The target is a Nuclear transport factor 2 family protein from Mycobacteriales.

Target sequence: MTTYTSPADAATFAADVEAITNESRVDDLLALFAADAVAEWIMDGAYDKHEGIDAIRAASIELVSVCSELGLHVRKTVQCADAENVVLTWTGGFGGAQNQFGTEIWTLRDGLVVRQQMYSYLDVRHSDSPLASVRLLGVAPKVIASLVKYRWRNGTLRK

Parent nanobody, with residues numbered sequentially along the chain: EVQLVESGGGLVQAGGSLRLSCAASGSILSKSINRWYRQAPGKQRELVASITSSGRINYVDSVKGRFTISRDNAENTLYLQMNSLKPEDTAVYYCWDLGGSEDYRSYWGQGTQVTVSS

This is the structural model for those sequences.
């Protein structure tokens, strides 16, 4: 079988996907997928689902074009793998930045990807950053309110 | 409109050879991912061989060493050279194209029958 017909070789797969990403090789990316594959993407909470290679191609050309224009560079690391699955994490960013993080789950059958799940965060900041705090308040004010309440209680109640 | 027309199928004895052709119109195959698929009676359609626009080639294990995928960019034609044919290779063979036209769709040919007798 080809390079991707043995999903047990997770390190080779991760290195190939990293290179495809960093070099904007959209044709090589699309060659990984089965004709009936599904790709699911969550980027900073925005969900998209692409069913079949035609939808994946349209979405991938757009994504790769944006990432190429902005100078995306990532490093991908295998977290775990089994006979059909490879789980990767990656870090990187645009233009030399190191503020992005993602997780990818690749499910393979018969040497082709049948499902790809990608979860990305495009601007990860330390939790004590003022911008991170303002952003979380804008997204989930109830969470911030609850967190402040319990931090105050812990300092007061000594539990 | 993209059209893919397969030819070259037929009846052949085990151990023989056939060359399948897929003539494309409306798609530039040198810019495409192209594949050959086959479907035996009562079975699901399966990948046989694949070639990318950059020329990277892949085969399913059952045909590796016996089948050769190639592309003639001047004639805009995809080929499958099938040697050392076995009865298990009996199927309808389909040409497939992605990315050679301005739309985002993949395209299938109509298929050509290959029958390998023992």
């Amino acid at each position: 079988m080809t390079t991707y017909t043995s999903p047990a070789d997770a390190a080779t797969f991760a290195a190939d996907v990293e290179a495809i990403t960093n070099e904007s090789r959209v044709d090589d990316l699309l060659a990984l997928f089965a004709a009936d594959a599904v790709a699911e993407w969550i980027m900073d909470g925005a969900y998209d689902k692409h069913e079949g290679i035609d939808a994946i191609r349209a979405a991938s050309i757009e994504l790769v074009s944006v990432c190429s224009e902005l100078g995306l560079h990532v490093r991908k690391t295998v977290q775990c793998a089994d006979a059909e699955n490879v789980v990767l994490t990656w870090t990187g960013g645009f233009g030399g930045a190191q503020n992005q993080f993602g997780t990818e789950i690749w499910t393979l059958r018969d040497g082709l990807v049948v499902r790809q799940q990608m979860y990305s965060y495009l601007d990860v900041r330390h939790s004590d950053s003022p911008l991170a705090s303002v952003r979380l308040l804008g997204v989930a004010p109830k969470v911030i309110a609850s967190l402040v309440k319990y931090r105050w209680r812990n300092g007061t109640l000594r539990k | 409109e993209v059209q893919l027309v397969e030819s070259g199928g037929g009846l052949v004895q085990a151990g023989g050879s056939l060359r399948l052709s897929c003539a494309a119109s409306g798609s530039i195959l040198s810019k495409s991912i192209n594949r050959w698929y086959r479907q035996a009676p009562g079975k699901q359609r399966e990948l046989v061989a694949s070639i990318t626009s950059s020329g990277r080639i892949n085969y399913v294990d059952s045909v590796k060493g016996r089948f050769t995928i190639s592309r003639d960019n001047a004639e805009n034609t995809l080929y499958l050279q099938m040697n050392s044919l076995k009865p298990e290779d009996t199927a309808v063979y389909y040409c497939w194209d992605l990315g050679g036209s301005e739309d985002y769709r993949s395209y299938w040919g109509q298929g050509t029958q290959v029958t390998v007798s023992s």

Every structure and every binding outcome described here comes from computation, and none has been measured.

## Mutant 1: Arg35Tyr + Ser53Lys + Gly99Asp

These mutations fall in CDR1, CDR2 and CDR3 respectively, and the triple mutant is inferior by the score. The parent sequence stays as it was. The model cannot place the parent on the target with any confidence, and the mutant fares no better in that respect, so there are no reliable contacts to compare. The result cannot be explained from the interface or assigned to any one of the three.

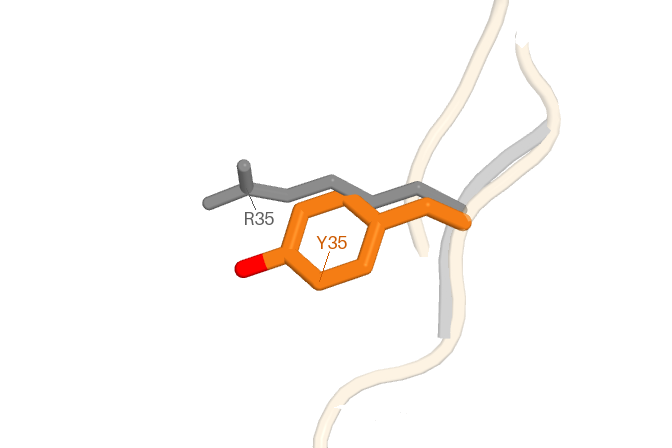
Close-up of Arg35Tyr, with the old binder laid onto the new pose, the old side chain in gray and the new one in orange; target residues would be blue, but none is close enough to be drawn. Throughout, dashed lines are the polar contacts of just the one model drawn; a bond that most other predictions lack is treated as absent in the text.

## Mutant 2: Arg35Ala + Tyr104Arg

Changing Arg35 in CDR1 to alanine and Tyr104 in CDR3 to arginine is expected to hurt, and the parent sequence is kept. Alanine removes the charge and most of the length of Arg35, while the second mutation swaps an aromatic ring for a positive charge. Neither position has a trustworthy contact before or after, so the contacts give no reason for the outcome.

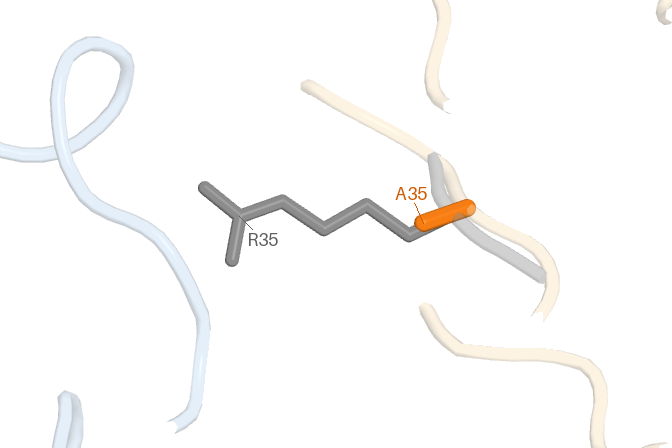
Close-up of Arg35Ala, with the old binder laid onto the new pose; no target residue is close enough to be drawn.

## Mutant 3: Arg105Lys

This single mutation in CDR3 is computed to be favorable, and Lys105 is carried into the parent sequence. Arg105 has no dependable placement against the target, whereas Lys105 sits against the target's Asp54. A positive side chain suits an acidic partner, but arginine is positive too, so charge alone does not account for the gain.

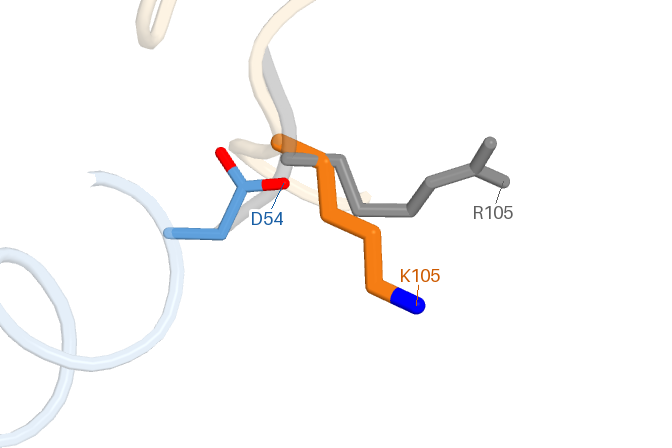
Close-up of Arg105Lys with target residue Asp54.

## Mutant 4: Asn34Val + Asn58Arg

The pair is superior by the score, and both mutations are carried forward. Residue 34, in CDR1, has no lasting contact with the target as either asparagine or valine. In CDR2, Asn58 lies against the target's Met1; Arg58 makes only light contact with Met1, Ala31 and Leu32. These contacts do not explain the improvement, and the two mutations are not separated here.

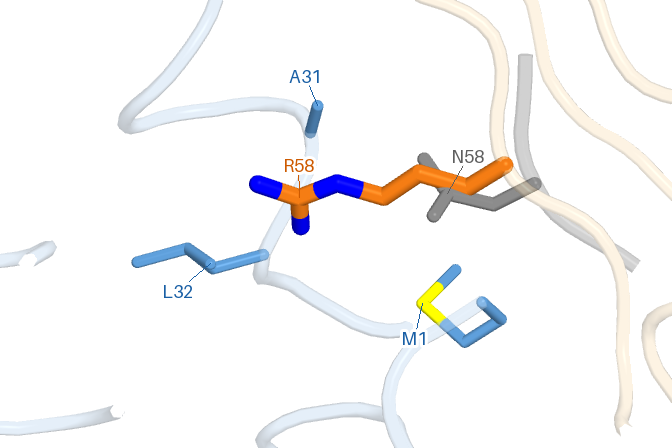
Close-up of Asn58Arg with target residues Met1, Ala31 and Leu32.

## Mutant 5: Ser106Ala

Replacing Ser106, near the end of CDR3, with alanine is computed to be strongly unfavorable, so the parent sequence keeps its serine. Ser106 makes two hydrogen bonds to the target's Asp54, one from its backbone and one from its side chain. With Ala106, the model no longer finds a reliable placement. Alanine has no hydroxyl group, so the loss of the side-chain hydrogen bond to Asp54 is a likely reason.

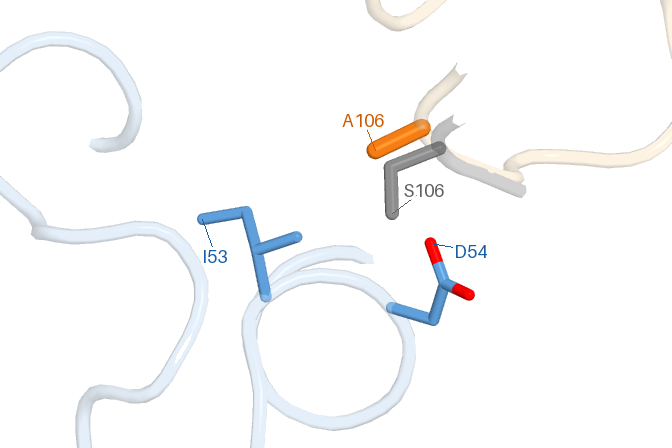
Close-up of Ser106Ala with target residues Ile53 and Asp54.

## Mutant 6: Ile33Met + Tyr104Arg

By the score, this combination of a CDR1 and a CDR3 mutation is inferior, and neither is kept. Ile33 rests on the target's Asp27, Leu30 and Ala31; Met33 keeps only the last two. Tyr104 packs against the target's Arg57, while Arg104 lightly touches Asp54 and Arg57. Elsewhere, the backbones of Leu98 and Asp103 gain hydrogen bonds to Arg57, and Arg58 reaches the target's Leu112, but Lys105 leaves Asp54. Losing that pairing of opposite charges may contribute. The data do not say which mutation does the harm.

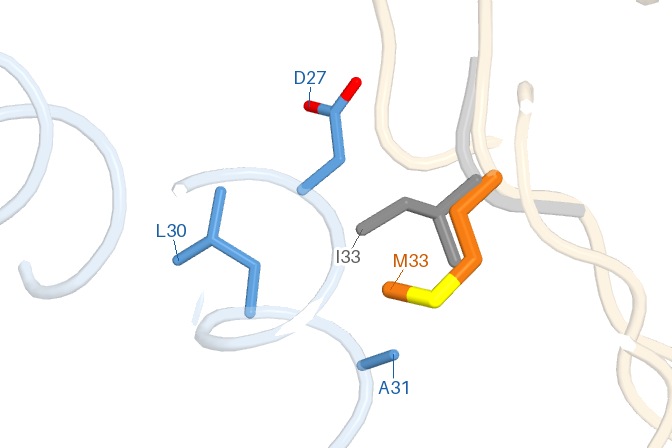
Close-up of Ile33Met with target residues Asp27, Leu30 and Ala31.

## Mutant 7: Ser53Asp + Arg58Lys + Lys105Thr

This triple mutant, with two changes in CDR2 and one in CDR3, is expected to hurt badly; the parent sequence is unchanged. In the parent, the side chain of Ser53 hydrogen-bonds to the target's Asp27, Arg58 lightly touches Met1, Ala31 and Leu32, and Lys105 packs against Asp54. None of these contacts survives with confidence. Charge offers a plausible reason: Asp53 would bring an acid towards acidic Asp27, and Thr105 has no positive charge to offer Asp54. The share of each mutation is unknown.

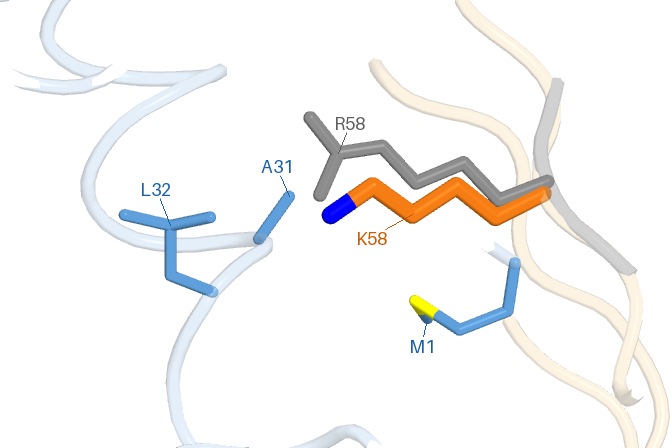
Close-up of Arg58Lys, with the variant laid onto the earlier design's pose, and target residues Met1, Ala31 and Leu32.

## Mutant 8: Gly100Asn

On its own, this CDR3 mutation is computed to be unfavorable, and Gly100 stays. Glycine makes no lasting contact here, whereas the backbone of Asn100 hydrogen-bonds to the target's Arg57. Leu98 gains a similar backbone bond, and Arg58 now packs against Leu112. Against these gains, Ile33 and Ser53 lose their contacts with the target's Asp27, Lys105 loses Asp54, and the binder's Glu46 comes close to the target's Asp110, which carries the same charge. The lost attraction between Lys105 and Asp54 is one possible reason for the result.

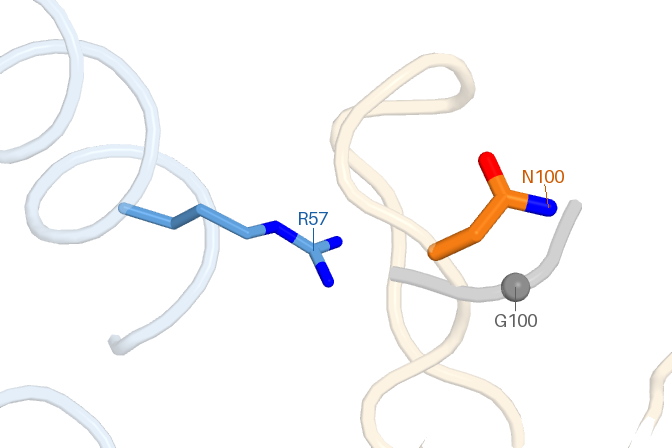
Close-up of Gly100Asn with target residue Arg57.

## Mutant 9: Tyr104Arg

Tested alone, Tyr104Arg is inferior by a wide margin in the score, and the parent sequence keeps Tyr104. The tyrosine packs against the target's Arg57; its replacement only grazes Asp54 and Arg57. The backbones of Leu98 and Asp103 gain hydrogen bonds to Arg57, but Lys105 again leaves Asp54, and Glu46 again nears Asp110. In this parent, giving up an aromatic contact to set one positive charge near another probably costs more than the new hydrogen bonds return.

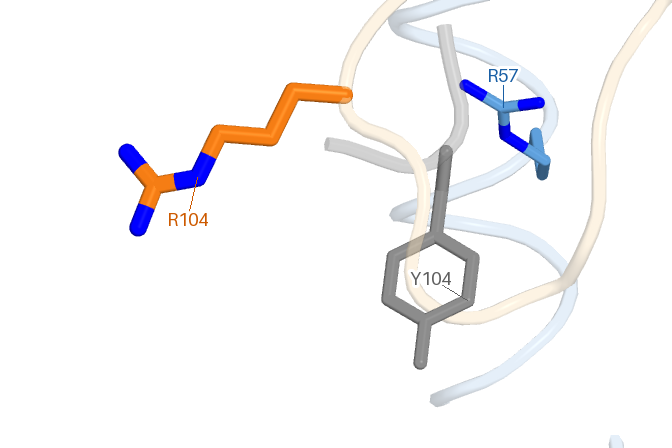
Close-up of Tyr104Arg with target residue Arg57.

## Mutant 10: Trp96Tyr + Gly100Asn + Tyr104Arg

Together, these three CDR3 mutations are expected to help, and all are carried into the parent sequence. Trp96 packs against the target's Ala35 and Ile53, while the smaller Tyr96 keeps only Ala35. The backbones of Asn100, Arg104 and Leu98 all hydrogen-bond to Arg57, and Ser101 packs against Val26. The binder's Arg56 also moves away from the target's Arg25, a residue of like charge. On the other side, Ile33 and Ser53 lose contacts with Asp27, and Glu46 sits near Asp110. The cluster of backbone hydrogen bonds to Arg57 may be what pays. Since Gly100Asn and Tyr104Arg are each unfavorable alone, their effect evidently depends on the surrounding sequence; Trp96Tyr is not tested by itself.

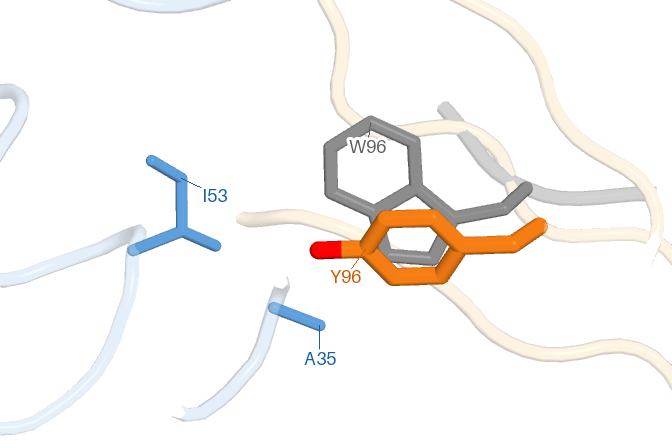
Close-up of Trp96Tyr with target residues Ala35 and Ile53.

## Mutant 11: Thr52Ala + Ser101Ala

This pair, one mutation in CDR2 and one in CDR3, is computed to be neutral, so the parent sequence is retained. Residue 52 lightly touches the target's Ala31 either way. Ser101 packs against Val26 and Ile61 and hydrogen-bonds to Asp27 through both its backbone and its side chain. Ala101 keeps everything except the side-chain bond. That bond therefore seems to add little, although a compensating effect from Thr52Ala cannot be excluded.

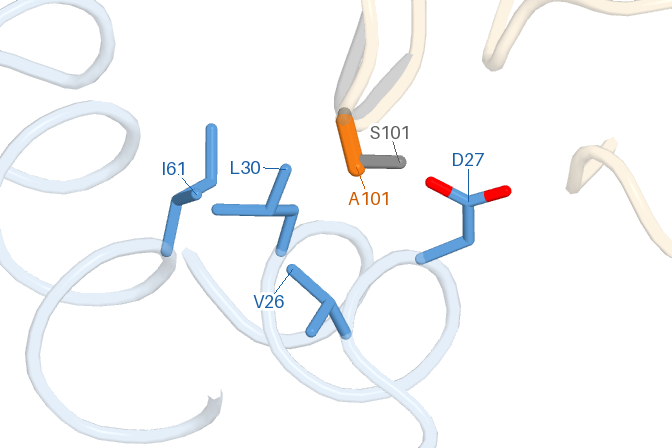
Close-up of Ser101Ala with target residues Val26, Asp27, Leu30 and Ile61.

## Mutant 12: Asn100Glu + Lys105Tyr

Both mutations lie in CDR3, and the pair is strongly inferior by the score; neither is adopted. In the parent, the backbone of Asn100 hydrogen-bonds to the target's Arg57, and Lys105 lightly touches Asp54 and Arg57. The mutant has no dependable placement. Replacing Lys105 with tyrosine removes a positive charge beside Asp54, which may matter, but the contribution of Glu100 remains unresolved.

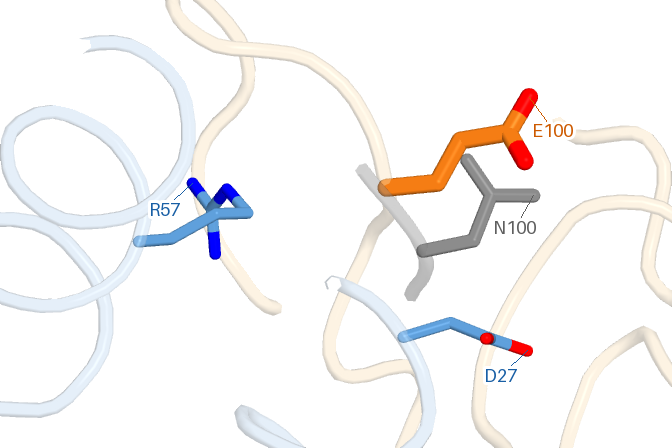
Close-up of Asn100Glu with target residues Asp27 and Arg57.

## Mutant 13: Arg56Lys + Tyr96Phe

One mutation in CDR2 and one in CDR3 are together computed to be favorable, and both enter the parent sequence. Arg56 only brushes the target's Thr2, and Lys56 has no lasting contact. Residue 96 packs against Ala35 as either tyrosine or phenylalanine. The framework residue Trp108 now joins it on Ala35, while the side chain of Arg58 loses a hydrogen bond to the backbone of the target's Gly111. Phenylalanine lacks tyrosine's polar hydroxyl, which may suit nonpolar Ala35 better, though the benefit cannot be pinned on either mutation.

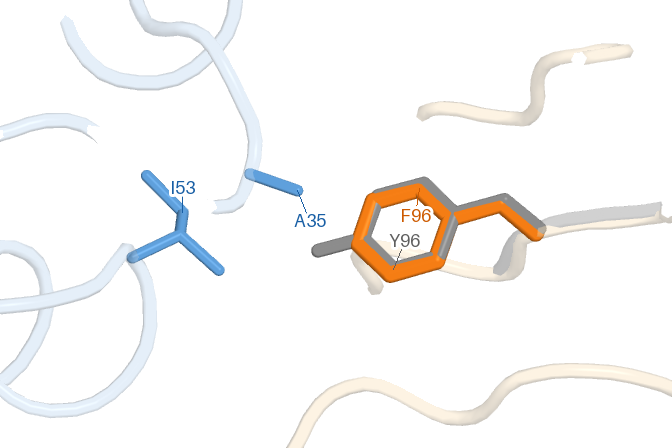
Close-up of Tyr96Phe with target residues Ala35 and Ile53.

## Mutant 14: Arg35Tyr + Arg58Val + Asp103Tyr

Spread across all three CDRs, this trio is expected to hurt severely, and the parent sequence stands. The side chain of Arg35 hydrogen-bonds to the backbone of the target's Ala31 and Phe33 and packs against Leu112. Arg58 lies against Met1, and the backbone of Asp103 hydrogen-bonds to Arg57. No reliable placement remains after the change. Tyrosine may be unable to replace the hydrogen bonds of the longer, charged Arg35, but the other two mutations could be equally to blame.

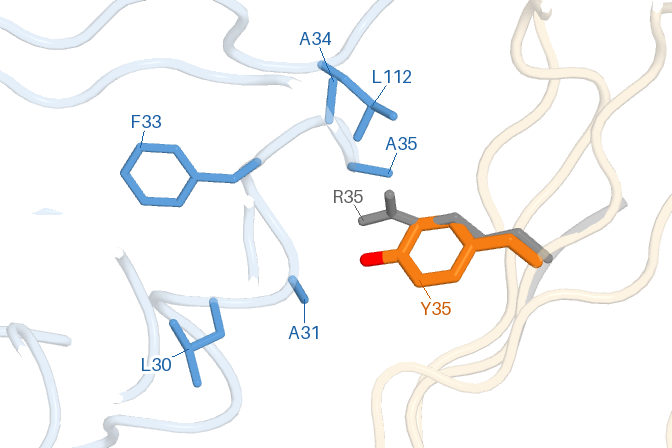
Close-up of Arg35Tyr with target residues Leu30, Ala31, Phe33, Ala34, Ala35 and Leu112.

## Mutant 15: Leu98Phe

This single CDR3 mutation is computed to be highly unfavorable, and Leu98 is kept. The leucine packs against the target's Ile53, and its backbone hydrogen-bonds to Arg57; with Phe98 the model loses its confident placement. Both side chains are nonpolar, so size is the likelier problem: the bulkier ring may not fit.

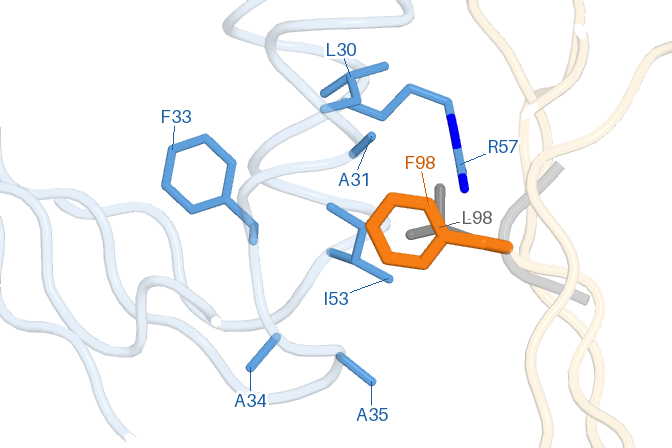
Close-up of Leu98Phe with target residues Leu30, Ala31, Phe33, Ala34, Ala35, Ile53 and Arg57.

## Mutant 16: Ile33Leu + Ser53Gln

The combination of a CDR1 and a CDR2 mutation is inferior by the score, and the parent sequence is unchanged. Ile33 packs against the target's Leu30 and Ala31, but Leu33 keeps only Ala31. Gln53 does more than Ser53, hydrogen-bonding to and packing against Asp27 where serine made only a light touch. Arg58 regains its hydrogen bond to the backbone of Gly111, and Leu98 reaches Leu30. However, Ser101 loses its side-chain bond to Asp27, and Lys56 comes near the target's Arg25. That proximity of like charges may offset the gains.

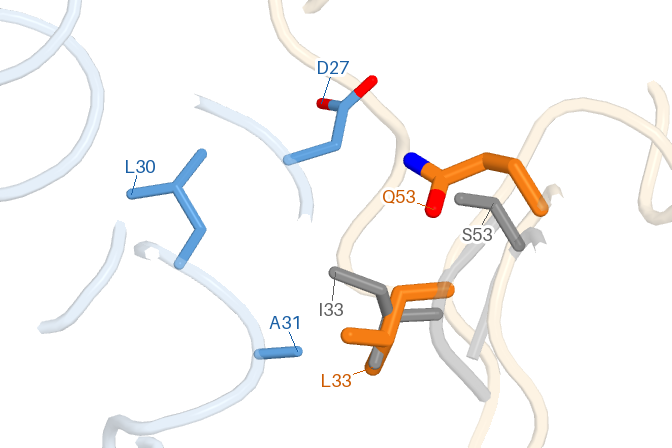
Close-up of Ile33Leu and Ser53Gln with target residues Asp27, Leu30 and Ala31.

## Best sequence

The best design overall is the parent sequence established by mutant 13. It is predicted to be far superior to the starting nanobody, and its modelled interface is confident. It carries Asn34Val, Arg56Lys, Asn58Arg, Trp96Phe, Gly100Asn, Tyr104Arg and Arg105Lys.

Best nanobody sequence: EVQLVESGGGLVQAGGSLRLSCAASGSILSKSIVRWYRQAPGKQRELVASITSSGKIRYVDSVKGRFTISRDNAENTLYLQMNSLKPEDTAVYYCFDLGNSEDRKSYWGQGTQVTVSS

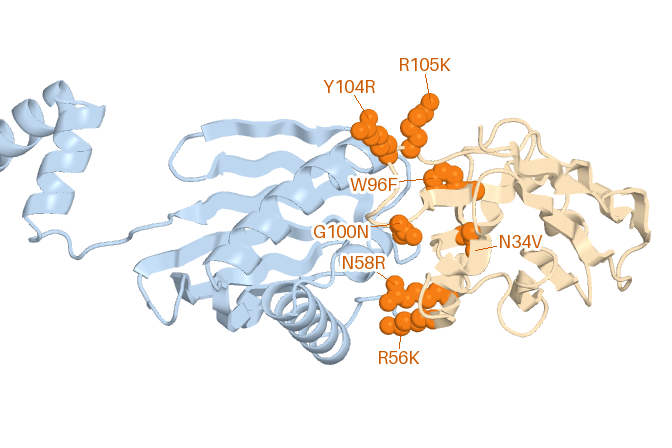
The whole final complex, with the target in pale blue, the binder in pale orange and the side chains that differ from the start shown as orange spheres.

## What this target wants from a binder

The predictions favor an interface carried mainly by CDR3. Ser106 is the clearest polar requirement: its side chain should be able to hydrogen-bond to the target's Asp54. Leu98 is the clearest nonpolar one, where a medium-sized side chain suits Ile53 and phenylalanine is strongly disfavored. Position 96 accepts an aromatic residue against Ala35, with phenylalanine in the best design, though its changes always came with others.

Much of the loop meets the target's Arg57 through backbone hydrogen bonds from residues 98, 100, 103, 104 and 105, so loop shape probably matters as much as side-chain choice. Asn100 and Arg104 belong to a favorable set, yet each is unfavorable alone in an earlier parent. At position 105, lysine is preferred to arginine, and the sets that introduce threonine or tyrosine fare much worse. Ser101 contributes packing and a backbone bond to Asp27, while its side-chain hydroxyl looks dispensable.

In CDR1, the predictions favor Arg35, which bonds to the backbone of Ala31 and Phe33, and Ile33, which packs on Leu30 and Ala31. In CDR2, they favor Arg58 near Met1 and a serine at position 53. Alternatives at these four positions were tested only in combination, so those preferences are less certain.

What to avoid, as far as the predictions go, is extra bulk at position 98, loss of the hydroxyl at 106 and, more tentatively, acidic groups facing Asp27 or positive ones nearing Arg25. The closeness of Glu46 to Asp110 remains in the best design as an untested weak point.